# Mutating a helical minibinder against a bacterial STAS/SEC14 domain-containing protein

The target, a bacterial STAS/SEC14 domain-containing protein, had this sequence: MANRIFLNQDNIVEAVIEGEQTYMTFDNLTMDAQALLVQLQKEGKPRLGLIDITNQKNFTADTNRAAMQILESLNYDKVAIFGAKTLLTEVTKAIILAMGKTNNTKIFPDRDSAVAWLKSTE

The starting design was a minibinder of 79 residues: PPRLTRPERLARAFDLIGLAVELYQRLVAVGRFPSAPEVLAQVLAAAVRIATNPESTEESYQRERRRARRLFREGLRRD

In silico complex, binder last:
Amino acid sequence: MANRIFLNQDNIVEAVIEGEQTYMTFDNLTMDAQALLVQLQKEGKPRLGLIDITNQKNFTADTNRAAMQILESLNYDKVAIFGAKTLLTEVTKAIILAMGKTNNTKIFPDRDSAVAWLKSTE
Amino acid sequence: PPRLTRPERLARAFDLIGLAVELYQRLVAVGRFPSAPEVLAQVLAAAVRIATNPESTEESYQRERRRARRLFREGLRRD
């Protein structure tokens, strides 16, 4: 399992989710994200997240619930998600709505639309 | 009837989301391709209603679960 998370050229915390996810892989990802968000905060930069789930293998309601609860605990200003196929897109939209996170978390059909939204002021 | 708290509403909503996915997958498995996304959308909307409505109760949640199973059975019969 080779999740990647890094600060990209646009100063966005970019996470690429690969393969099967467990509570442990989500915990590891969360710790790495927190470190990058602390760095952005210290530099006075917006805390923007971009999450690529194109190659995530286990995208169940339970793992989505866990992932969204972890994202709620992090201090992102905005989070954009892309790469989900039709079923996962609808499930993810419903979870975001149910949690009341629509003002700072959205799902998009592709990376370019996600990045454009992250850079917008609203 | 007592109102559910926000954590209680979320727990019920996530259960409905899990049910929505299950019913969708079962309809796809038996070849009900037009019905599967319709059932998914309606049960996901029910989950959102339970989560976001501060007036939600255990009874309104159970009503949504019964409706979801009814939509599934109707989806089995269509086509």
């Amino acid at each position: 399992m080779a999740n990647r998370i890094f600060l990209n050229q646009d100063n966005i915390v970019e996470a690429v989710i690969e393969g099967e996810q467990t509570y442990m892989t989500f915990d590891n990802l969360t710790m790495d994200a927190q470190a990058l968000l602390v760095q952005l905060q210290k530099e006075g930069k917006p805390r923007l997240g971009l999450i690529d789930i194109t190659n995530q293998k286990n995208f169940t309601a339970d793992t989505n619930r866990a992932a969204m609860q972890i994202l709620e605990s992090l201090n992102y200003d905005k989070v954009a998600i892309f790469g989900a196929k039709t079923l996962l897109t609808e499930v993810t939209k419903a979870i975001i709505l149910a949690m009341g996170k629509t003002n700072n978390t959205k799902i998009f059909p592709d990376r370019d639309s996600a990045v454009a939204w992250l850079k917008s002021t609203e | 009837p007592p109102r559910l708290t926000r954590p209680e509403r979320l727990a019920r909503a996530f259960d409905l989301i899990g049910l929505a996915v299950e019913l969708y997958q079962r309809l796809v498995a038996v070849g009900r391709f037009p019905s599967a996304p319709e059932v998914l959308a309606q049960v996901l909307a029910a989950a959102v209603r339970i989560a976001t409505n501060p007036e939600s109760t255990e009874e309104s949640y159970q009503r949504e679960r019964r409706r979801a199973r009814r939509l599934f059975r109707e989806g089995l019969r269509r086509d």

Nothing was tested at the bench, so all structures and effects on binding are a model's predictions.

The site was largely helical, with target Ala61 and Arg65 in one segment and a mostly nonpolar stretch from target Leu87 to Met99 in another. On the binder's first helix, Arg6 hydrogen-bonded to the backbone of target Met99, and Leu10 lay against the same residue. Binder Phe14 met target Arg65, Ile95 and Met99, binder Ile17 met target Ala61, Ala94 and Ile95, and binder Tyr24 covered target Leu87. The binder's second helix placed Leu40 against target Leu87, Leu44 against target Glu90 and Ala94, Val48 against target Ala94 and Leu97, and Ala51 against target Ala98.

Each variant was made from the current lead, the best design up to that point. Residues below belong to the binder unless marked as the target's.

## Gln25 to Gly and Leu44 to Tyr

The first variant combined Gln25 to Gly in the first helix with Leu44 to Tyr in the second. Predicted affinity decreased sharply. Tyrosine kept leucine's contacts with target Glu90 and Ala94 and added target Val91, but Val48 lost touch with target Ala94. Glycine gave up a faint contact with target Leu87.

Glycine tends to destabilize helices, and a tyrosine hydroxyl is costly to bury without a partner, so either mutation could have been responsible. The starting design remained the current lead.

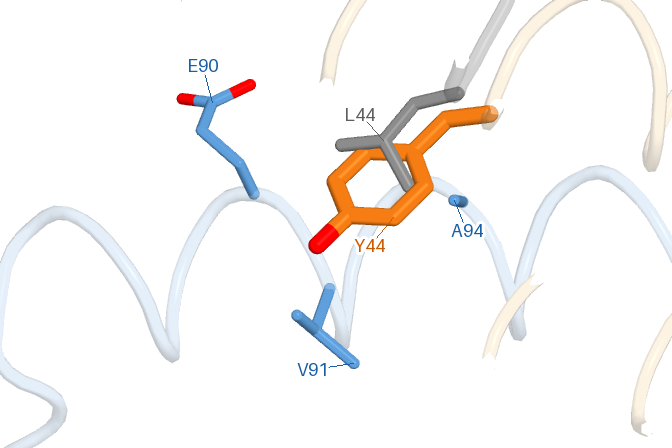
Leu44 to Tyr, with the old side chain in gray, the new one in orange, and target Glu90, Val91 and Ala94 in blue. Each close-up shows one of several predicted models, with close polar atoms joined by dashes; the discussion ignores those that don't recur across predictions.

## Phe14 to Asp and Val30 to Thr

Phe14 to Asp and Val30 to Thr, both in the first helix, were together predicted to be severely damaging. The model could no longer place the binder reliably. Val30 had made no lasting contact, whereas Phe14 had rested against target Arg65, Ile95 and Met99. The likelier cause was therefore the exchange of a broad aromatic ring for a short, charged group beside nonpolar residues.

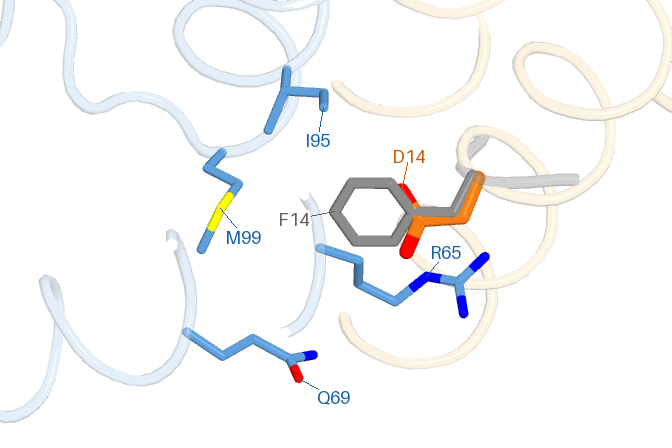
Phe14 to Asp, with the variant superimposed on the earlier design's pose, beside target Arg65, Gln69, Ile95 and Met99.

## Leu10 to Phe and Leu44 to Gln

With Leu10 to Phe and Leu44 to Gln, the design was far less likely to bind, by the model. No dependable binding arrangement emerged, so the new contacts were unknown. A rigid ring may have fitted poorly where Leu10 had met target Met99, or a polar amide may have been a poor substitute for leucine over target Glu90 and Ala94. Neither mutation was kept.

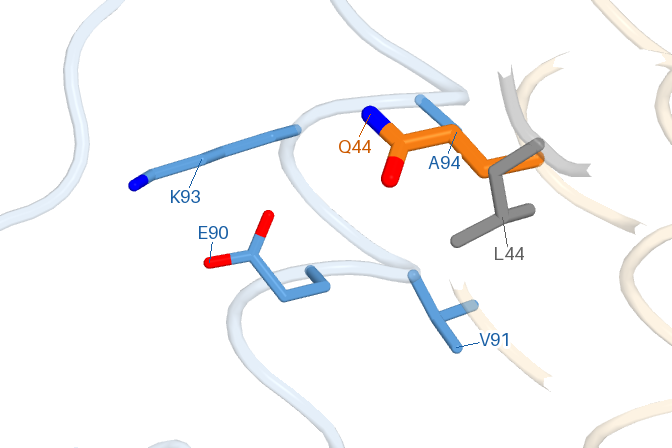
Leu44 to Gln, shown with target Glu90, Val91, Lys93 and Ala94.

## Gly18 to Asp

Gly18 to Asp, in the middle of the first helix, was predicted to be advantageous. Glycine had only grazed target Ala61. Aspartate rested against that residue and formed a salt bridge with target Arg65. Nearby, Asp15 also paired with target Arg65, and Phe14 gained contacts with target Asn64 and Met68.

Positions 15 and 18 lie about one helical turn apart, so their carboxylates could converge on the same arginine. This charge pairing probably explained the gain, perhaps helped by the removal of a flexible glycine from the helix. The variant became the current lead.

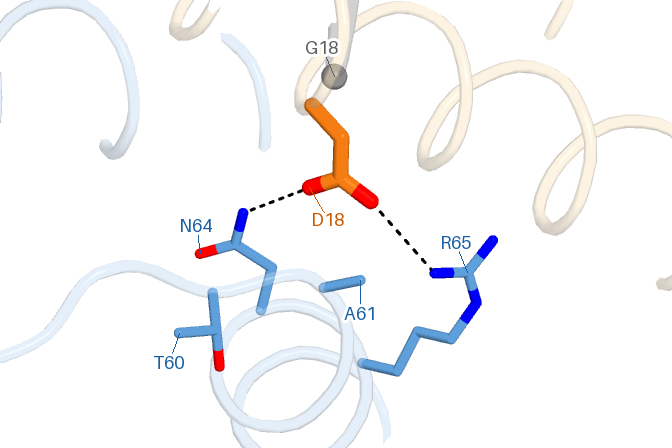
Gly18 to Asp, shown with target Thr60, Ala61, Asn64 and Arg65.

## Arg6 to Lys

The mutation Arg6 to Lys, near the start of the first helix, weakened the modelled interaction. In the current lead, arginine formed a salt bridge with target Glu72 as well as its hydrogen bond to the backbone of target Met99. Lysine held neither. Phe14 also lost target Asn64, although Gln25 settled against target Leu87.

Positive charge alone was evidently insufficient. Arginine reaches farther than lysine, and its flat guanidinium group can donate hydrogen bonds in several directions at once. Arg6 was retained.

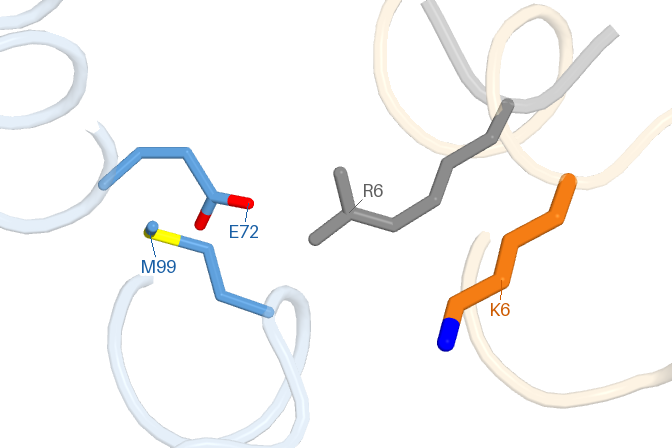
Arg6 to Lys, shown with target Glu72 and Met99.

## Leu10 to Lys and Asp18 to Ser

When Leu10 to Lys was paired with Asp18 to Ser, predicted affinity decreased. Leu10 had been lying against target Ala98. Lysine instead lay along target Met68 and paired with target Glu72, while Arg6 lost its own bridge to that glutamate. Serine only brushed target Ala61 and Asn64 and could not replace the salt bridge to target Arg65.

Although Ile17 gained target Ala94, the variant seemed to have traded partners at one charged site while giving up a pairing at the other. It was set aside.

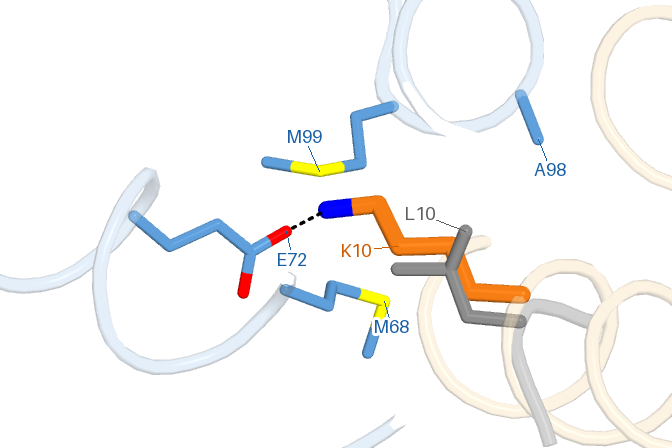
Leu10 to Lys, shown with target Met68, Glu72, Ala98 and Met99.

## Leu44 to Val

Leu44 to Val, made alone, was predicted to be damaging. Valine still touched target Ala94 but no longer reached target Glu90. Both side chains are nonpolar, so the result suggested that this position needed length as well. Valine's lower helix propensity may have added to the cost, and the current lead kept its leucine.

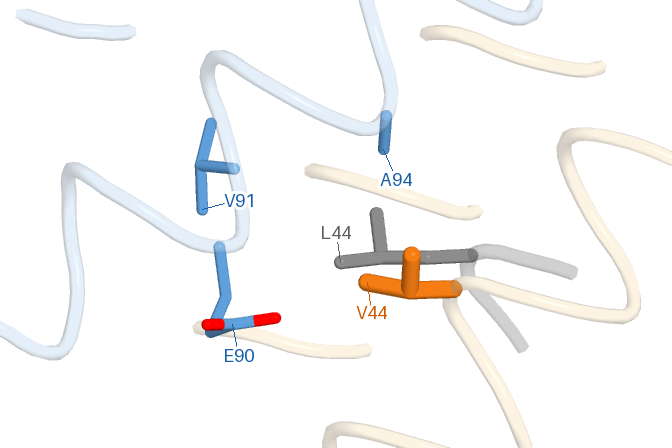
Leu44 to Val, shown with target Glu90, Val91 and Ala94.

## Ala11 to Glu and Pro37 to Arg

Ala11 to Glu in the first helix came with Pro37 to Arg in the second, and the modelled interface improved. The contacts did not explain why. The backbone of Ala11 had hydrogen-bonded to target Arg65, which glutamate only skimmed, and position 37 had no persistent contact before or after.

Extra negative charge near target Arg65 may have helped, as may replacing a helical proline, but the effects were not separated. Both mutations passed into the current lead.

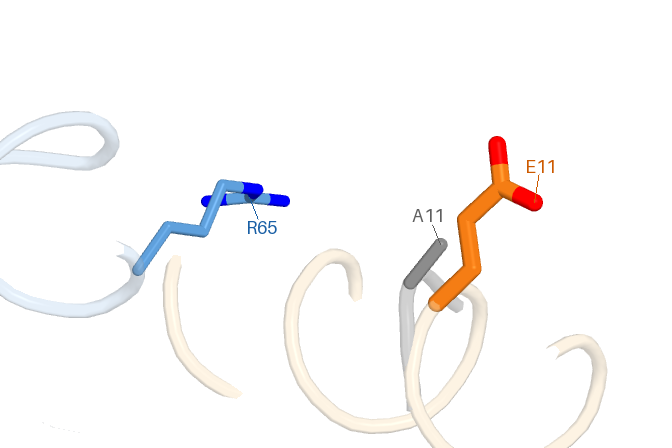
Ala11 to Glu, shown with target Arg65.

## Arg6 to Tyr and Thr52 to Trp

Arg6 to Tyr and Thr52 to Trp together made the design less likely to bind, by the model. Tyrosine kept only a glancing contact with target Glu72 and Met99, which arginine had bonded. On the second helix, tryptophan exchanged threonine's contact with target Ala98 for packing against target Leu97 and a hydrogen bond to its backbone.

Elsewhere, Phe14 traded target Arg65 for target Met99, Ile17 gained target Ala94, and Asp18 swapped its salt bridge for a hydrogen bond to target Asn64. The new contacts apparently did not repay the lost charge pairs, and the variant was dropped.

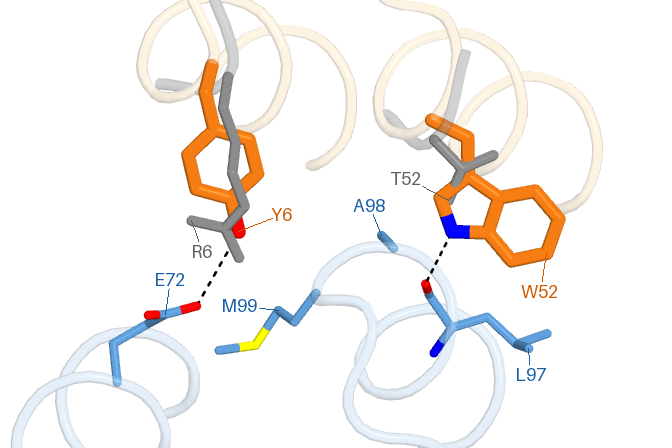
Arg6 to Tyr and Thr52 to Trp, shown with target Glu72, Leu97, Ala98 and Met99.

## Arg32 to His

Arg32 to His was predicted to be tolerated, with essentially no change in affinity. The position lay in the loop after the first helix, and neither side chain engaged the target consistently, which fitted the neutral result. The current lead kept Arg32.

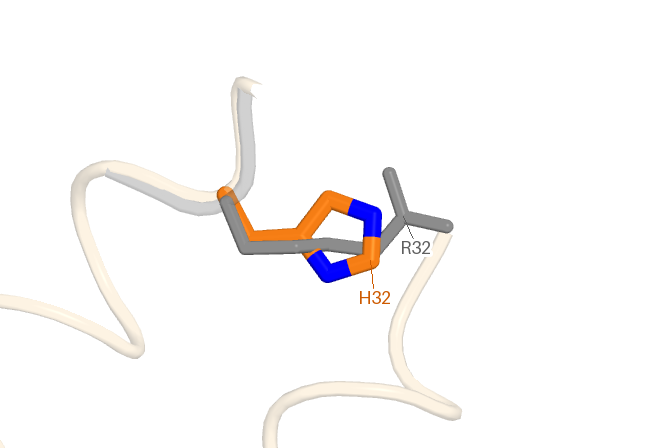
Arg32 to His, with no target residue near enough to be drawn.

## Phe14 to Asn and Arg37 to Asp

After Phe14 to Asn and Arg37 to Asp, the modelled interaction became much weaker. The ring had nestled among target Asn64, Arg65, Met68 and Ile95, and asparagine held none of them. The binder shifted, Leu10 left target Ala98, and both Asp15 and Asp18 lost their bridges to target Arg65.

Position 37 still made no stable contact, although its charge reversal could have contributed. Taken with the earlier aspartate at position 14, this rejected variant suggested that the ring anchored the helix and kept its acidic neighbors in place.

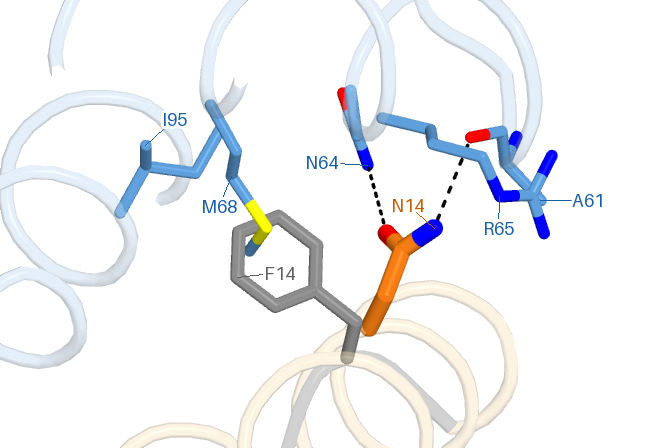
Phe14 to Asn, shown with target Ala61, Asn64, Arg65, Met68 and Ile95.

## Leu44 to Phe and Gln62 to Arg

Leu44 to Phe was combined with Gln62 to Arg in the third helix, and predicted affinity increased. Phenylalanine kept target Glu90 and Ala94 and extended to target Val91. Ile17 gained target Ala94 as Val48 lost it, and Leu10 lost target Ala98.

Neither residue at position 62 engaged the target, so wider nonpolar coverage at position 44 was the more plausible explanation, although that mutation was not tested alone. The variant became the current lead.

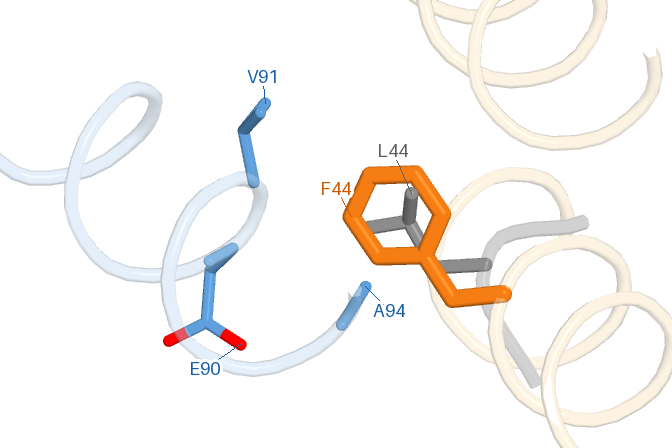
Leu44 to Phe, shown with target Glu90, Val91 and Ala94.

## Asp18 to Glu and Ala51 to Gly

With Asp18 to Glu and Ala51 to Gly, the modelled interface deteriorated greatly. Glu18 still met target Ala61 but made no salt bridge with target Arg65, which gained Glu11 as a partner. Glycine left only a trace of alanine's contact with target Ala98.

Glutamate's extra methylene may have carried its charge out of position, while glycine removed a packing methyl group and may have loosened the second helix. Both mutations were discarded.

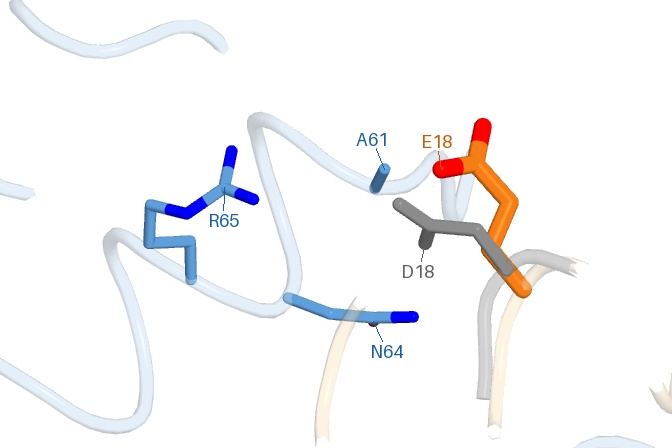
Asp18 to Glu, shown with target Ala61, Asn64 and Arg65.

## Phe44 to Met

Phe44 to Met left predicted affinity about the same. Methionine gave up target Glu90 but held target Val91 and Ala94, and Leu10 regained target Ala98. An aromatic ring thus seemed unnecessary if a nonpolar side chain could reach target Val91. With no clear gain, the current lead kept Phe44.

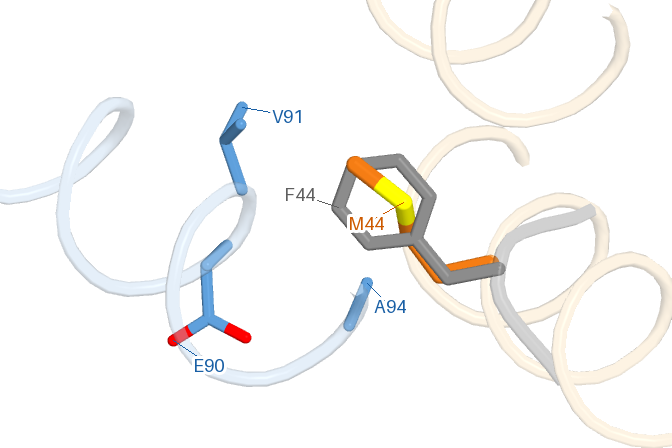
Phe44 to Met, shown with target Glu90, Val91 and Ala94.

## Gln25 to Met and Phe44 to Tyr

The pair Gln25 to Met and Phe44 to Tyr was predicted to be highly damaging. The contacts changed too little to explain this. Tyrosine met target Glu90, Val91 and Ala94 as phenylalanine had. Met25 added a slight touch of target Phe59 to the existing one at target Leu87, and Leu10 lost target Met68.

A poorly accommodated hydroxyl would fit both Tyr44 variants, but both also altered position 25, so the cause remained uncertain. The current lead was unchanged.

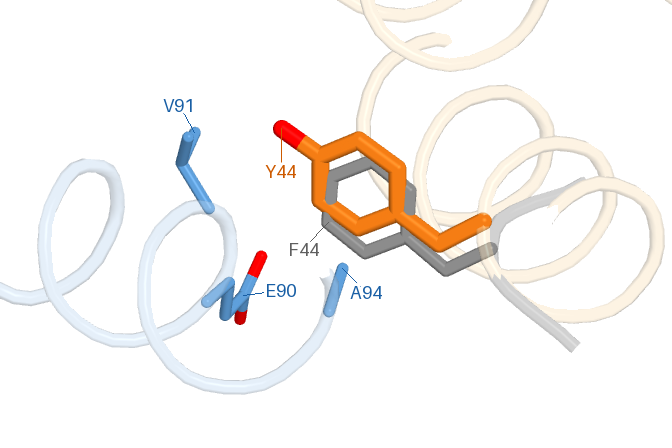
Phe44 to Tyr, shown with target Glu90, Val91 and Ala94.

## Asp18 to Glu and Phe44 to Leu

Asp18 to Glu with Phe44 to Leu greatly weakened the modelled interaction. Glutamate again touched target Ala61 without bridging to target Arg65, and leucine fell short of target Val91. Val48 replaced Ile17 at target Ala94, and Leu10 regained target Ala98.

Both Glu18 variants lost the same salt bridge and fared badly, which suggested that the acid's length mattered, though each carried a second mutation. This variant was not carried forward.

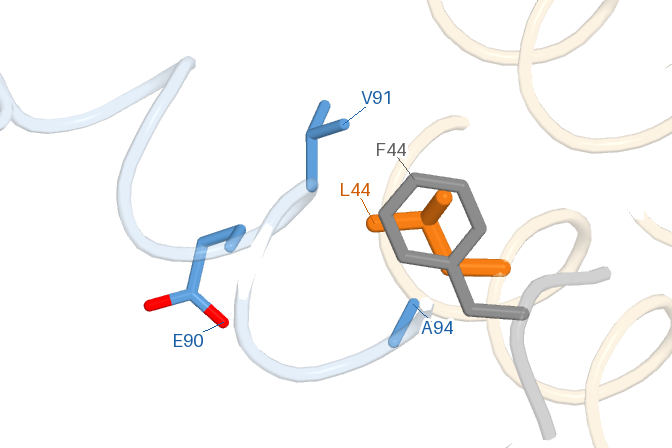
Phe44 to Leu, shown with target Glu90, Val91 and Ala94.

## The final design

The best design overall carried Ala11 to Glu, Gly18 to Asp, Pro37 to Arg, Leu44 to Phe and Gln62 to Arg. By the model, it was far more likely to bind than the starting design, and its interface was predicted with confidence.

Its sequence was: PPRLTRPERLERAFDLIDLAVELYQRLVAVGRFPSAREVLAQVFAAAVRIATNPESTEESYRRERRRARRLFREGLRRD

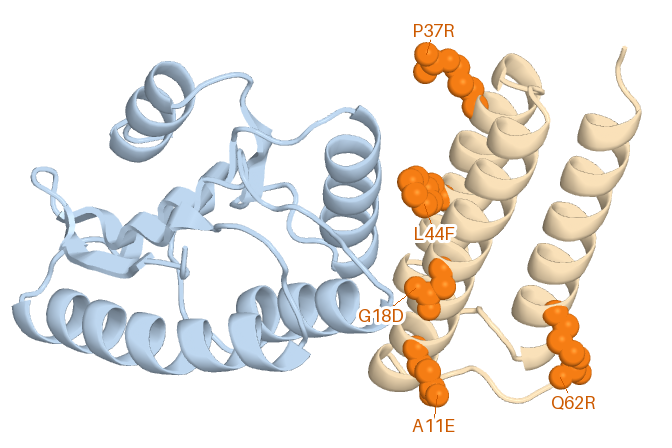
The whole final complex, with the target in pale blue, the binder in pale orange, and side chains that differ from the start as orange spheres.

## What this target wants from a binder

The predictions favored a nonpolar contact surface bordered by well-placed charges. At position 14 they favored a large hydrophobic side chain, here phenylalanine, seated among target Asn64, Arg65, Met68 and Ile95. At position 44 they favored phenylalanine or methionine, long enough to cover target Val91 and Ala94. Leu10, Ile17, Val21, Tyr24, Leu40, Val48, Ala51 and Thr52 completed the packing, although none was varied alone.

Among the charges, the model preferred arginine at position 6, linking target Glu72 with the backbone of target Met99, and aspartate at position 18, joining Asp15 at target Arg65.

The clearest mutations to avoid were Arg6 to Lys and Leu44 to Val, each predicted to be damaging by itself. Paired mutations also argued, less directly, against small polar residues at position 14, serine or glutamate at 18, tyrosine or glutamine at 44, and new glycines in the helices. In these predictions, keeping a side chain's charge or nonpolar character was not enough when its length and shape no longer suited the target.